Client: The target is a DUF1858 domain-containing protein from Lactobacillales: MNNTIDLSQPVANLLDKNPELLELLVELGFAPLANPQMRETVGRQVSLIQGAAMHGLPIEKIRDILVANGYEVTGLGE

The starting antibody Fv is: VH: QVQLVQSGAEVKKPGASVKVSCKASGYTSTYAVTHWVRQAPGQGLEYMGWIILDNGLTNYAQKFQGRVTMTRDTSISTVYMEVRRLRSDDTAVYYCATYTYNYRVWGQGTLVTVSS VL: DIVMTQSPSSLSASVGDRVTITCRASQNINKFLHWYQHEPGKAPKLLIYAADNLEGGVTSRFSGSGSGTDFTLTISTLQPEDFATYYCLQSGPLILTFGGGTKVDIK

Consultant: All structures and binding outcomes here are computed predictions, not measurements.

Client: Numbering each chain sequentially, what about light-chain glycine 92 to phenylalanine? The glycine grazes target Gly29, Ala31, Pro32 and His55.

Consultant: The predicted effect is negative, and no reliable pose emerges. In these surroundings, the loop may depend on glycine's small size or flexibility.

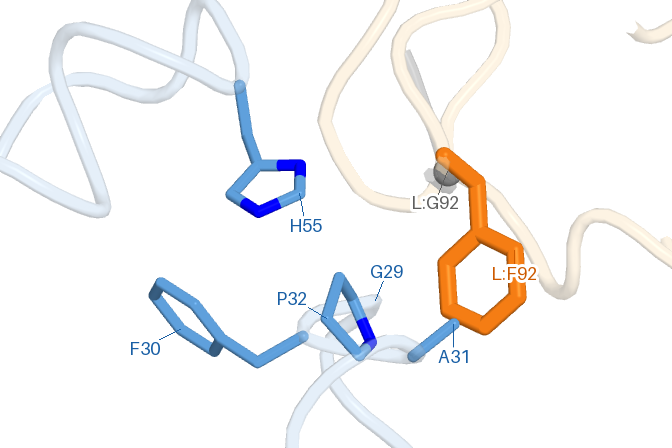
Light-chain glycine 92 to phenylalanine is overlaid on the earlier pose, old residue gray and new orange, with target Gly29, Ala31, Pro32 and His55 in blue. Dashes in these pictures mark polar contacts in a single prediction; some don't hold up in repeat predictions, and the text doesn't count them.

Client: And light-chain glycine 92 to serine, with light-chain asparagine 30 to arginine? The asparagine skims target Val26, Glu27 and Gly29.

Consultant: This design underperforms in silico. Its placement is uncertain, so contacts cannot tell us which edit is responsible.

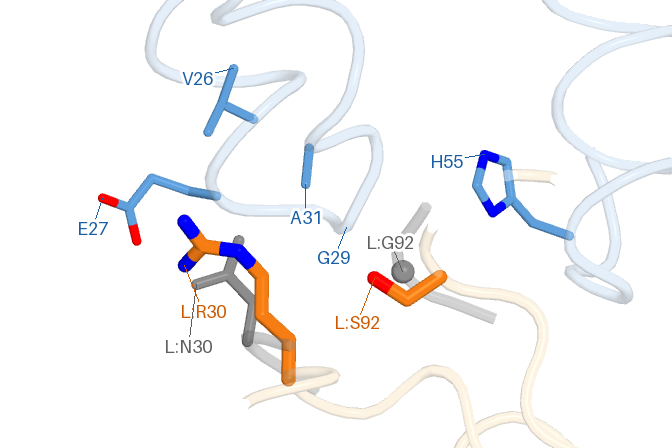
Light-chain asparagine 30 to arginine and glycine 92 to serine appear with target Val26, Glu27, Gly29, Ala31 and His55.

Client: What about heavy-chain leucine 57 to isoleucine with light-chain asparagine 53 to aspartate? The leucine brushes target Gln45 and Val46; the asparagine hydrogen-bonds to target Lys61.

Consultant: The pair is predicted to be tolerated, but is not kept. Isoleucine rests against target Gln45, and the negatively charged aspartate forms a salt bridge with Lys61. That may be worth little more than the hydrogen bond it replaces.

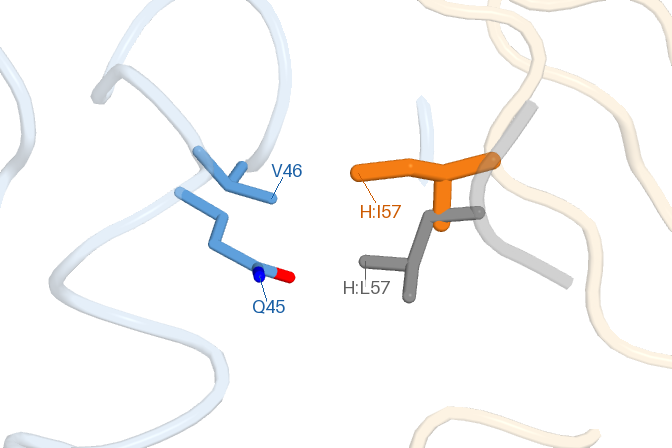
Heavy-chain leucine 57 to isoleucine is shown beside target Gln45 and Val46.

Client: How about heavy-chain tyrosine 31 to aspartate and arginine 104 to phenylalanine? The tyrosine lies against target Ser8, Ile49 and Gln50; the arginine just reaches target Gly56.

Consultant: Predicted affinity holds about level, so the baseline stays. Asp31 contacts target Ile49 and, along with heavy-chain Asp54, hydrogen-bonds to Gln50, while Phe104 covers target Gly56. Light-chain Phe32 and His34 lose contacts with target His55, possibly cancelling those gains.

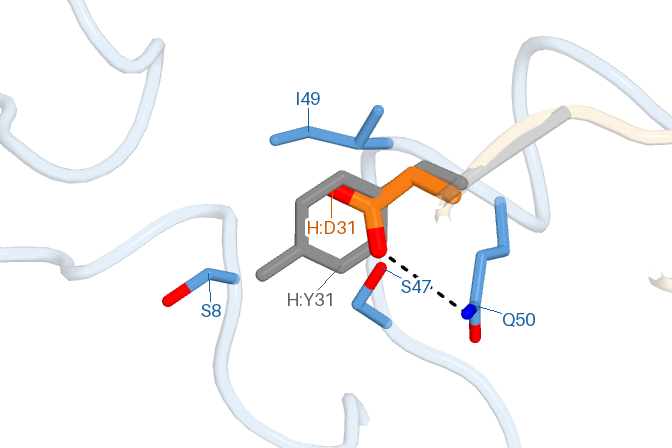
Heavy-chain tyrosine 31 to aspartate appears with target Ser8, Ile49 and Gln50.

Client: Light-chain Leu94 nestles against target Pro32 and Met38. What does leucine 94 to serine do?

Consultant: It is expected to hurt, and yields no dependable pose. A small polar side chain probably cannot cover that hydrophobic patch.

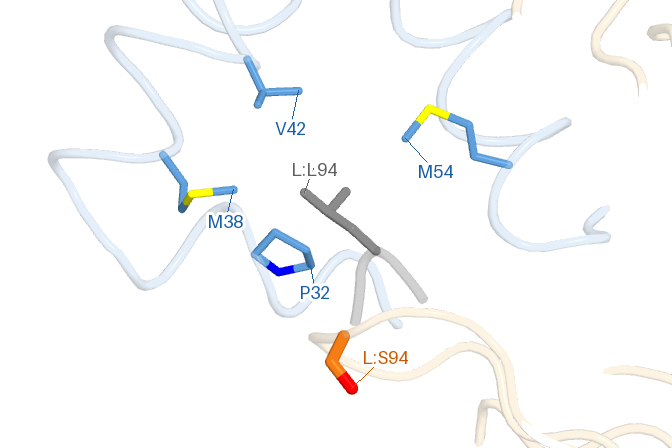
Light-chain leucine 94 to serine is overlaid on the earlier pose near target Pro32, Met38, Val42 and Met54.

Client: Suppose heavy-chain leucine 57 to isoleucine accompanies light-chain serine 91 to histidine? The serine sits against target His55, sharing hydrogen bonds with it.

Consultant: Predicted affinity falls, and the binding mode is unresolved. Since the isoleucine is tolerated in another pairing, I suspect the bulkier histidine disturbs those bonds.

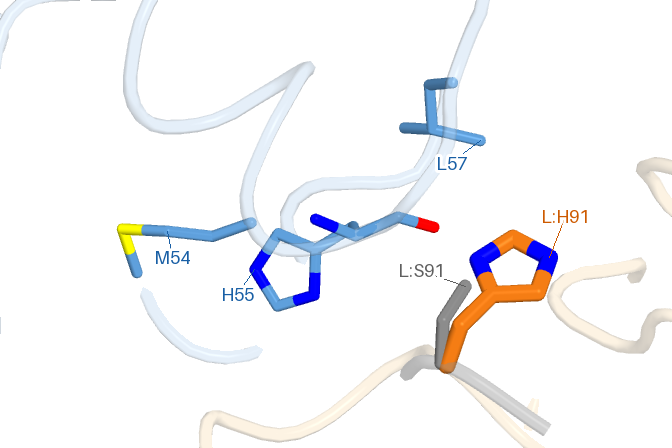
Light-chain serine 91 to histidine is drawn with target Met54, His55 and Leu57.

Client: And light-chain phenylalanine 32 to tyrosine? That ring contacts target Leu28, Gly29, His55 and Leu57.

Consultant: The edit is predicted to be damaging. There is no trustworthy pose, but the added hydroxyl may be costly to bury in this largely nonpolar spot.

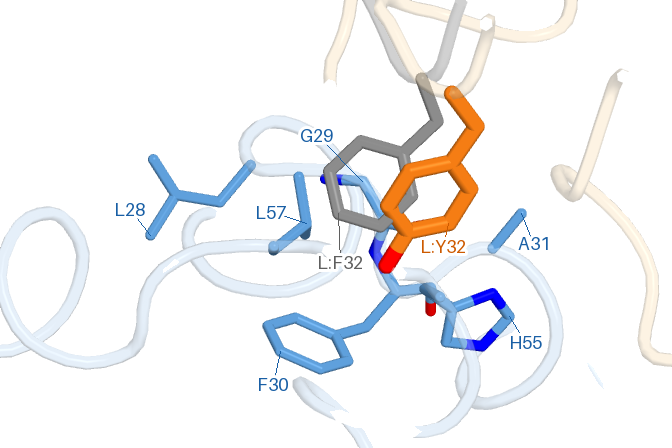
Light-chain phenylalanine 32 to tyrosine appears among target Leu28, Gly29, His55 and Leu57.

Client: What if that edit comes with heavy-chain isoleucine 52 to proline? The isoleucine lightly touches target Val46, Gln50 and Met54.

Consultant: The combination also underperforms in silico, without a settled pose. Proline does not rescue the tyrosine, and its own effect is unclear. The starting design remains the baseline.

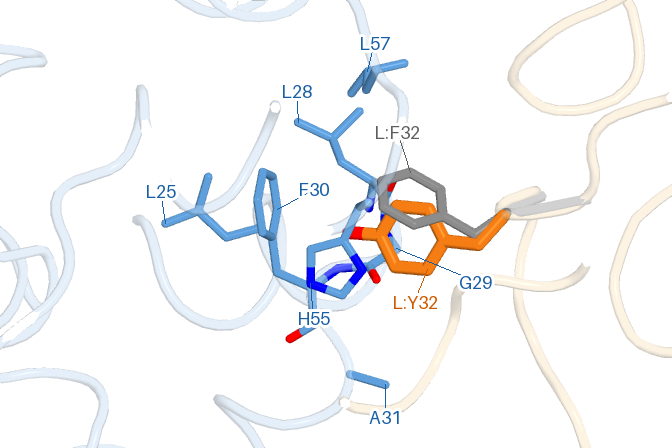
Light-chain phenylalanine 32 to tyrosine is overlaid on the earlier pose beside target Leu28, Gly29, His55 and Leu57.

Client: How does heavy-chain tyrosine 31 to aspartate fare with light-chain leucine 96 to methionine? The leucine grazes target Met54.

Consultant: The predicted effect is positive, and both edits enter the baseline. Asp31 retains only the contact with target Ile49, and heavy-chain Asp54 gains a hydrogen bond to target Gln50. Met96 meets target His55, which light-chain Phe32 releases. Flexible methionine may fit better here, though neither edit is isolated.

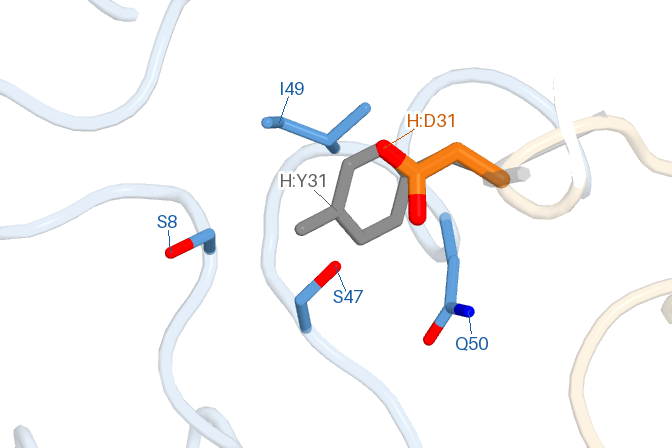
Heavy-chain tyrosine 31 to aspartate is shown near target Ser8, Ser47, Ile49 and Gln50.

Client: What about light-chain tyrosine 49 to arginine and glycine 92 to phenylalanine? The framework tyrosine leans on target Pro58; the glycine skims target Ala31, Pro32 and His55.

Consultant: Predicted affinity rises, and both are kept. Arg49 hydrogen-bonds to the backbone of target Gly56, and Phe92 covers target Ala31 and Pro32. The light chain gains contacts with target His55, while the heavy chain loses some with Ala53. Phe92 alone is predicted to hurt the starting design, so its value probably depends on the other edits.

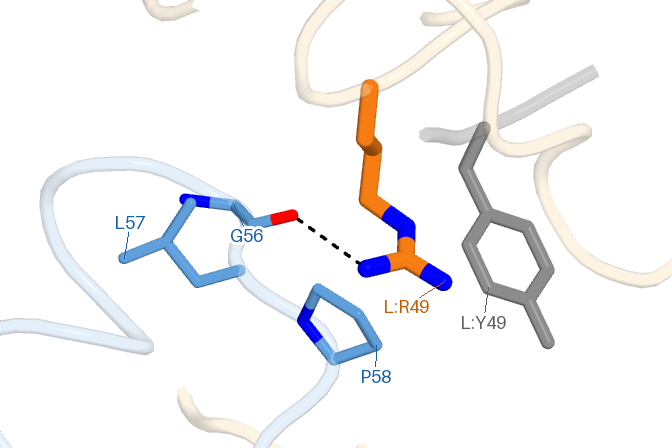
Light-chain tyrosine 49 to arginine appears beside target Gly56, Leu57 and Pro58.

Client: And heavy-chain tryptophan 50 to valine with heavy-chain tyrosine 101 to leucine? The tryptophan presses on target Met54, the tyrosine on target Ile59 and Leu76.

Consultant: The predicted effect is strongly negative, with no credible pose. Removing the broad ring from target Met54 is a plausible cause, but the leucine could contribute.

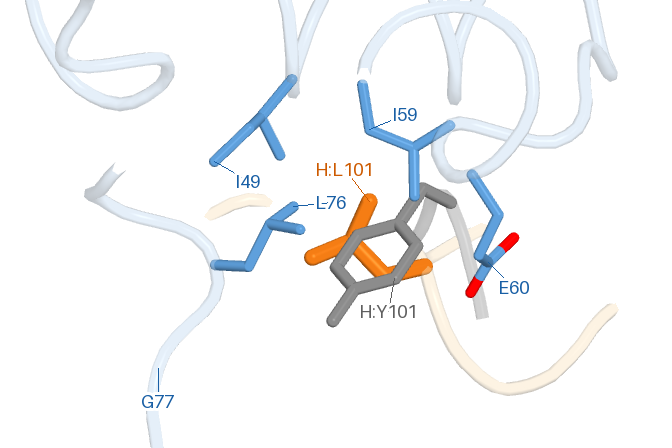
Heavy-chain tyrosine 101 to leucine is drawn with target Ile49, Ile59 and Leu76.

Client: What about heavy-chain tyrosine 101 to isoleucine, alone?

Consultant: Predicted affinity rises sharply, making this the baseline. From CDR-H3, Ile101 contacts target Ile49, Ala53 and Ile59, and the backbone of heavy-chain Thr30 gains a hydrogen bond to target Gln50. The compact, branched side chain seems to suit this hydrophobic patch better than tyrosine.

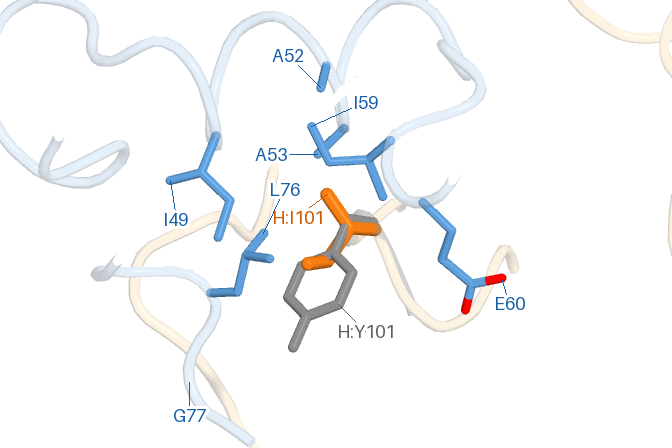
Heavy-chain tyrosine 101 to isoleucine appears among target Ile49, Ala52, Ala53, Ile59 and Leu76.

Client: How about heavy-chain threonine 34 to serine and asparagine 102 to serine? Neither old residue consistently touches the target.

Consultant: The pair is predicted to be advantageous and is carried forward. Neither serine makes lasting contact with the target, so contacts leave the gain unexplained.

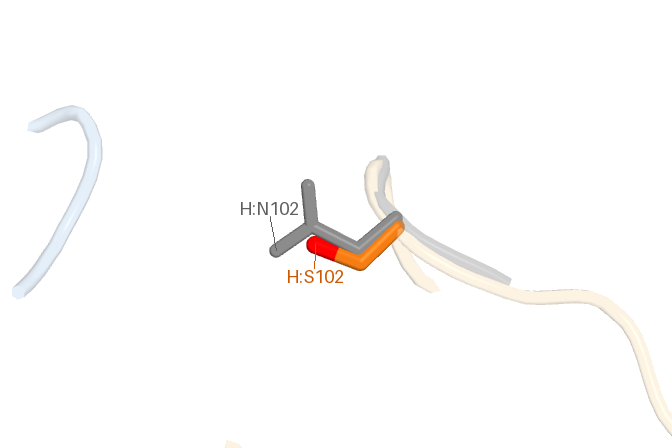
Heavy-chain asparagine 102 to serine is shown with no target residue close enough to draw.

Client: What does light-chain proline 93 to glutamate do? The proline rests on target Pro32 and Met38, and its backbone hydrogen-bonds to target His55.

Consultant: It is expected to hurt badly. Glutamate merely brushes target His55. Despite new light-chain contacts elsewhere, heavy-chain hydrogen bonds to target Gln50 and Met54 disappear. Proline probably both shapes the loop and suits the nonpolar surface.

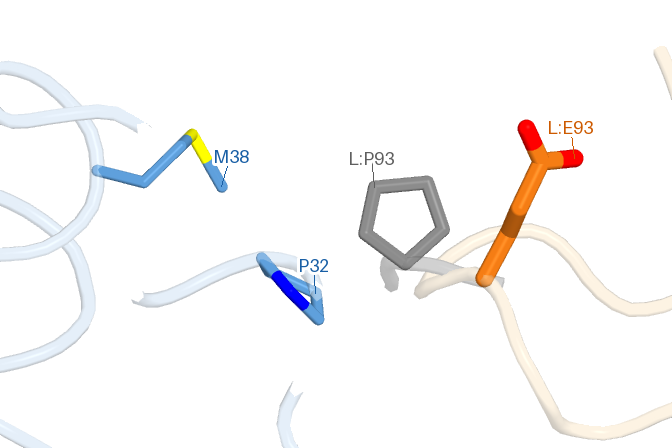
Light-chain proline 93 to glutamate appears beside target Pro32 and Met38.

Client: And heavy-chain threonine 28 to isoleucine with light-chain serine 91 to threonine? Thr28 has no stable target contact; Ser91 hydrogen-bonds to target His55.

Consultant: This design underperforms the baseline in silico. Ile28 gains no steady contact and Thr91 keeps the bonds, but heavy-chain His35 loses its packing and hydrogen bond with target Met54. The extra methyl at light-chain 91 may shift the interface, although the edits cannot be separated.

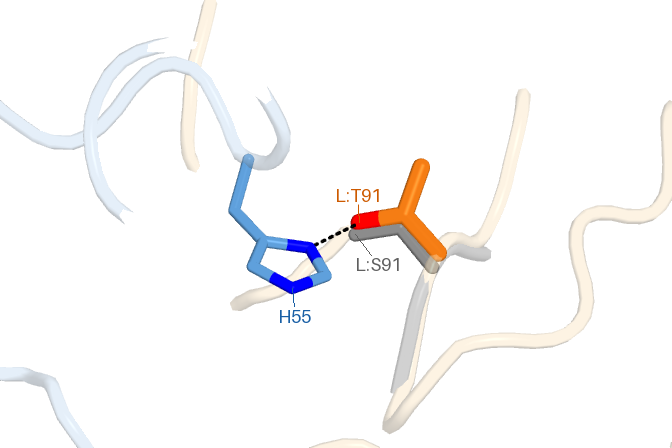
Light-chain serine 91 to threonine is drawn with target His55.

Client: Which design comes out best overall?

Consultant: The one with heavy-chain Asp31, Ser34, Ile101 and Ser102, plus light-chain Arg49, Phe92 and Met96. Its interface is confidently modelled, and it far outperforms the start in silico: VH: QVQLVQSGAEVKKPGASVKVSCKASGYTSTDAVSHWVRQAPGQGLEYMGWIILDNGLTNYAQKFQGRVTMTRDTSISTVYMEVRRLRSDDTAVYYCATYTISYRVWGQGTLVTVSS VL: DIVMTQSPSSLSASVGDRVTITCRASQNINKFLHWYQHEPGKAPKLLIRAADNLEGGVTSRFSGSGSGTDFTLTISTLQPEDFATYYCLQSFPLIMTFGGGTKVDIK

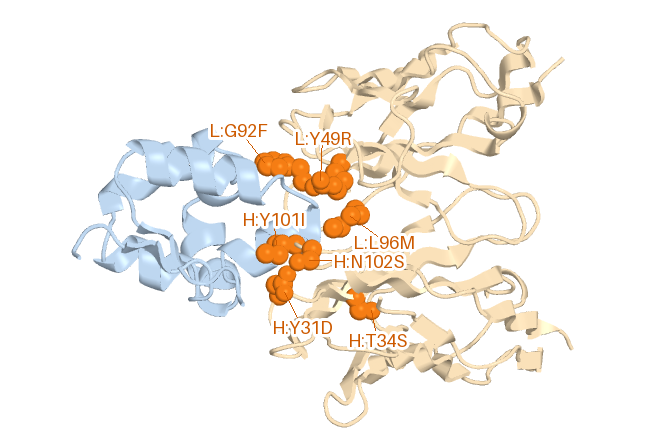
The final complex shows the target in pale blue and the binder in pale orange, with side chains that differ from the start as orange spheres.

Client: So what does this target want from a binder?

Consultant: The predictions favor well-fitted nonpolar side chains, supported by hydrogen bonds. The clearest case is isoleucine at heavy-chain 101, against target Ile49, Ala52, Ala53 and Ile59. Heavy-chain Val33, His35, Trp50 and Ile52 surround target Met54, joined by light-chain Met96. Light-chain Phe32, Phe92, Pro93 and Leu94 cover the surface around target Pro32 and Met38.

For hydrogen bonds, they favor a small light-chain Ser91 at target His55 and a long Arg49 reaching the target's Gly56 backbone, though the arginine is only assessed in a pair.

They argue against adding polarity at light-chain 32, 93 or 94. Less certainly, they discourage enlarging light-chain Ser91, shrinking heavy-chain Trp50, or replacing light-chain Gly92 without supporting edits.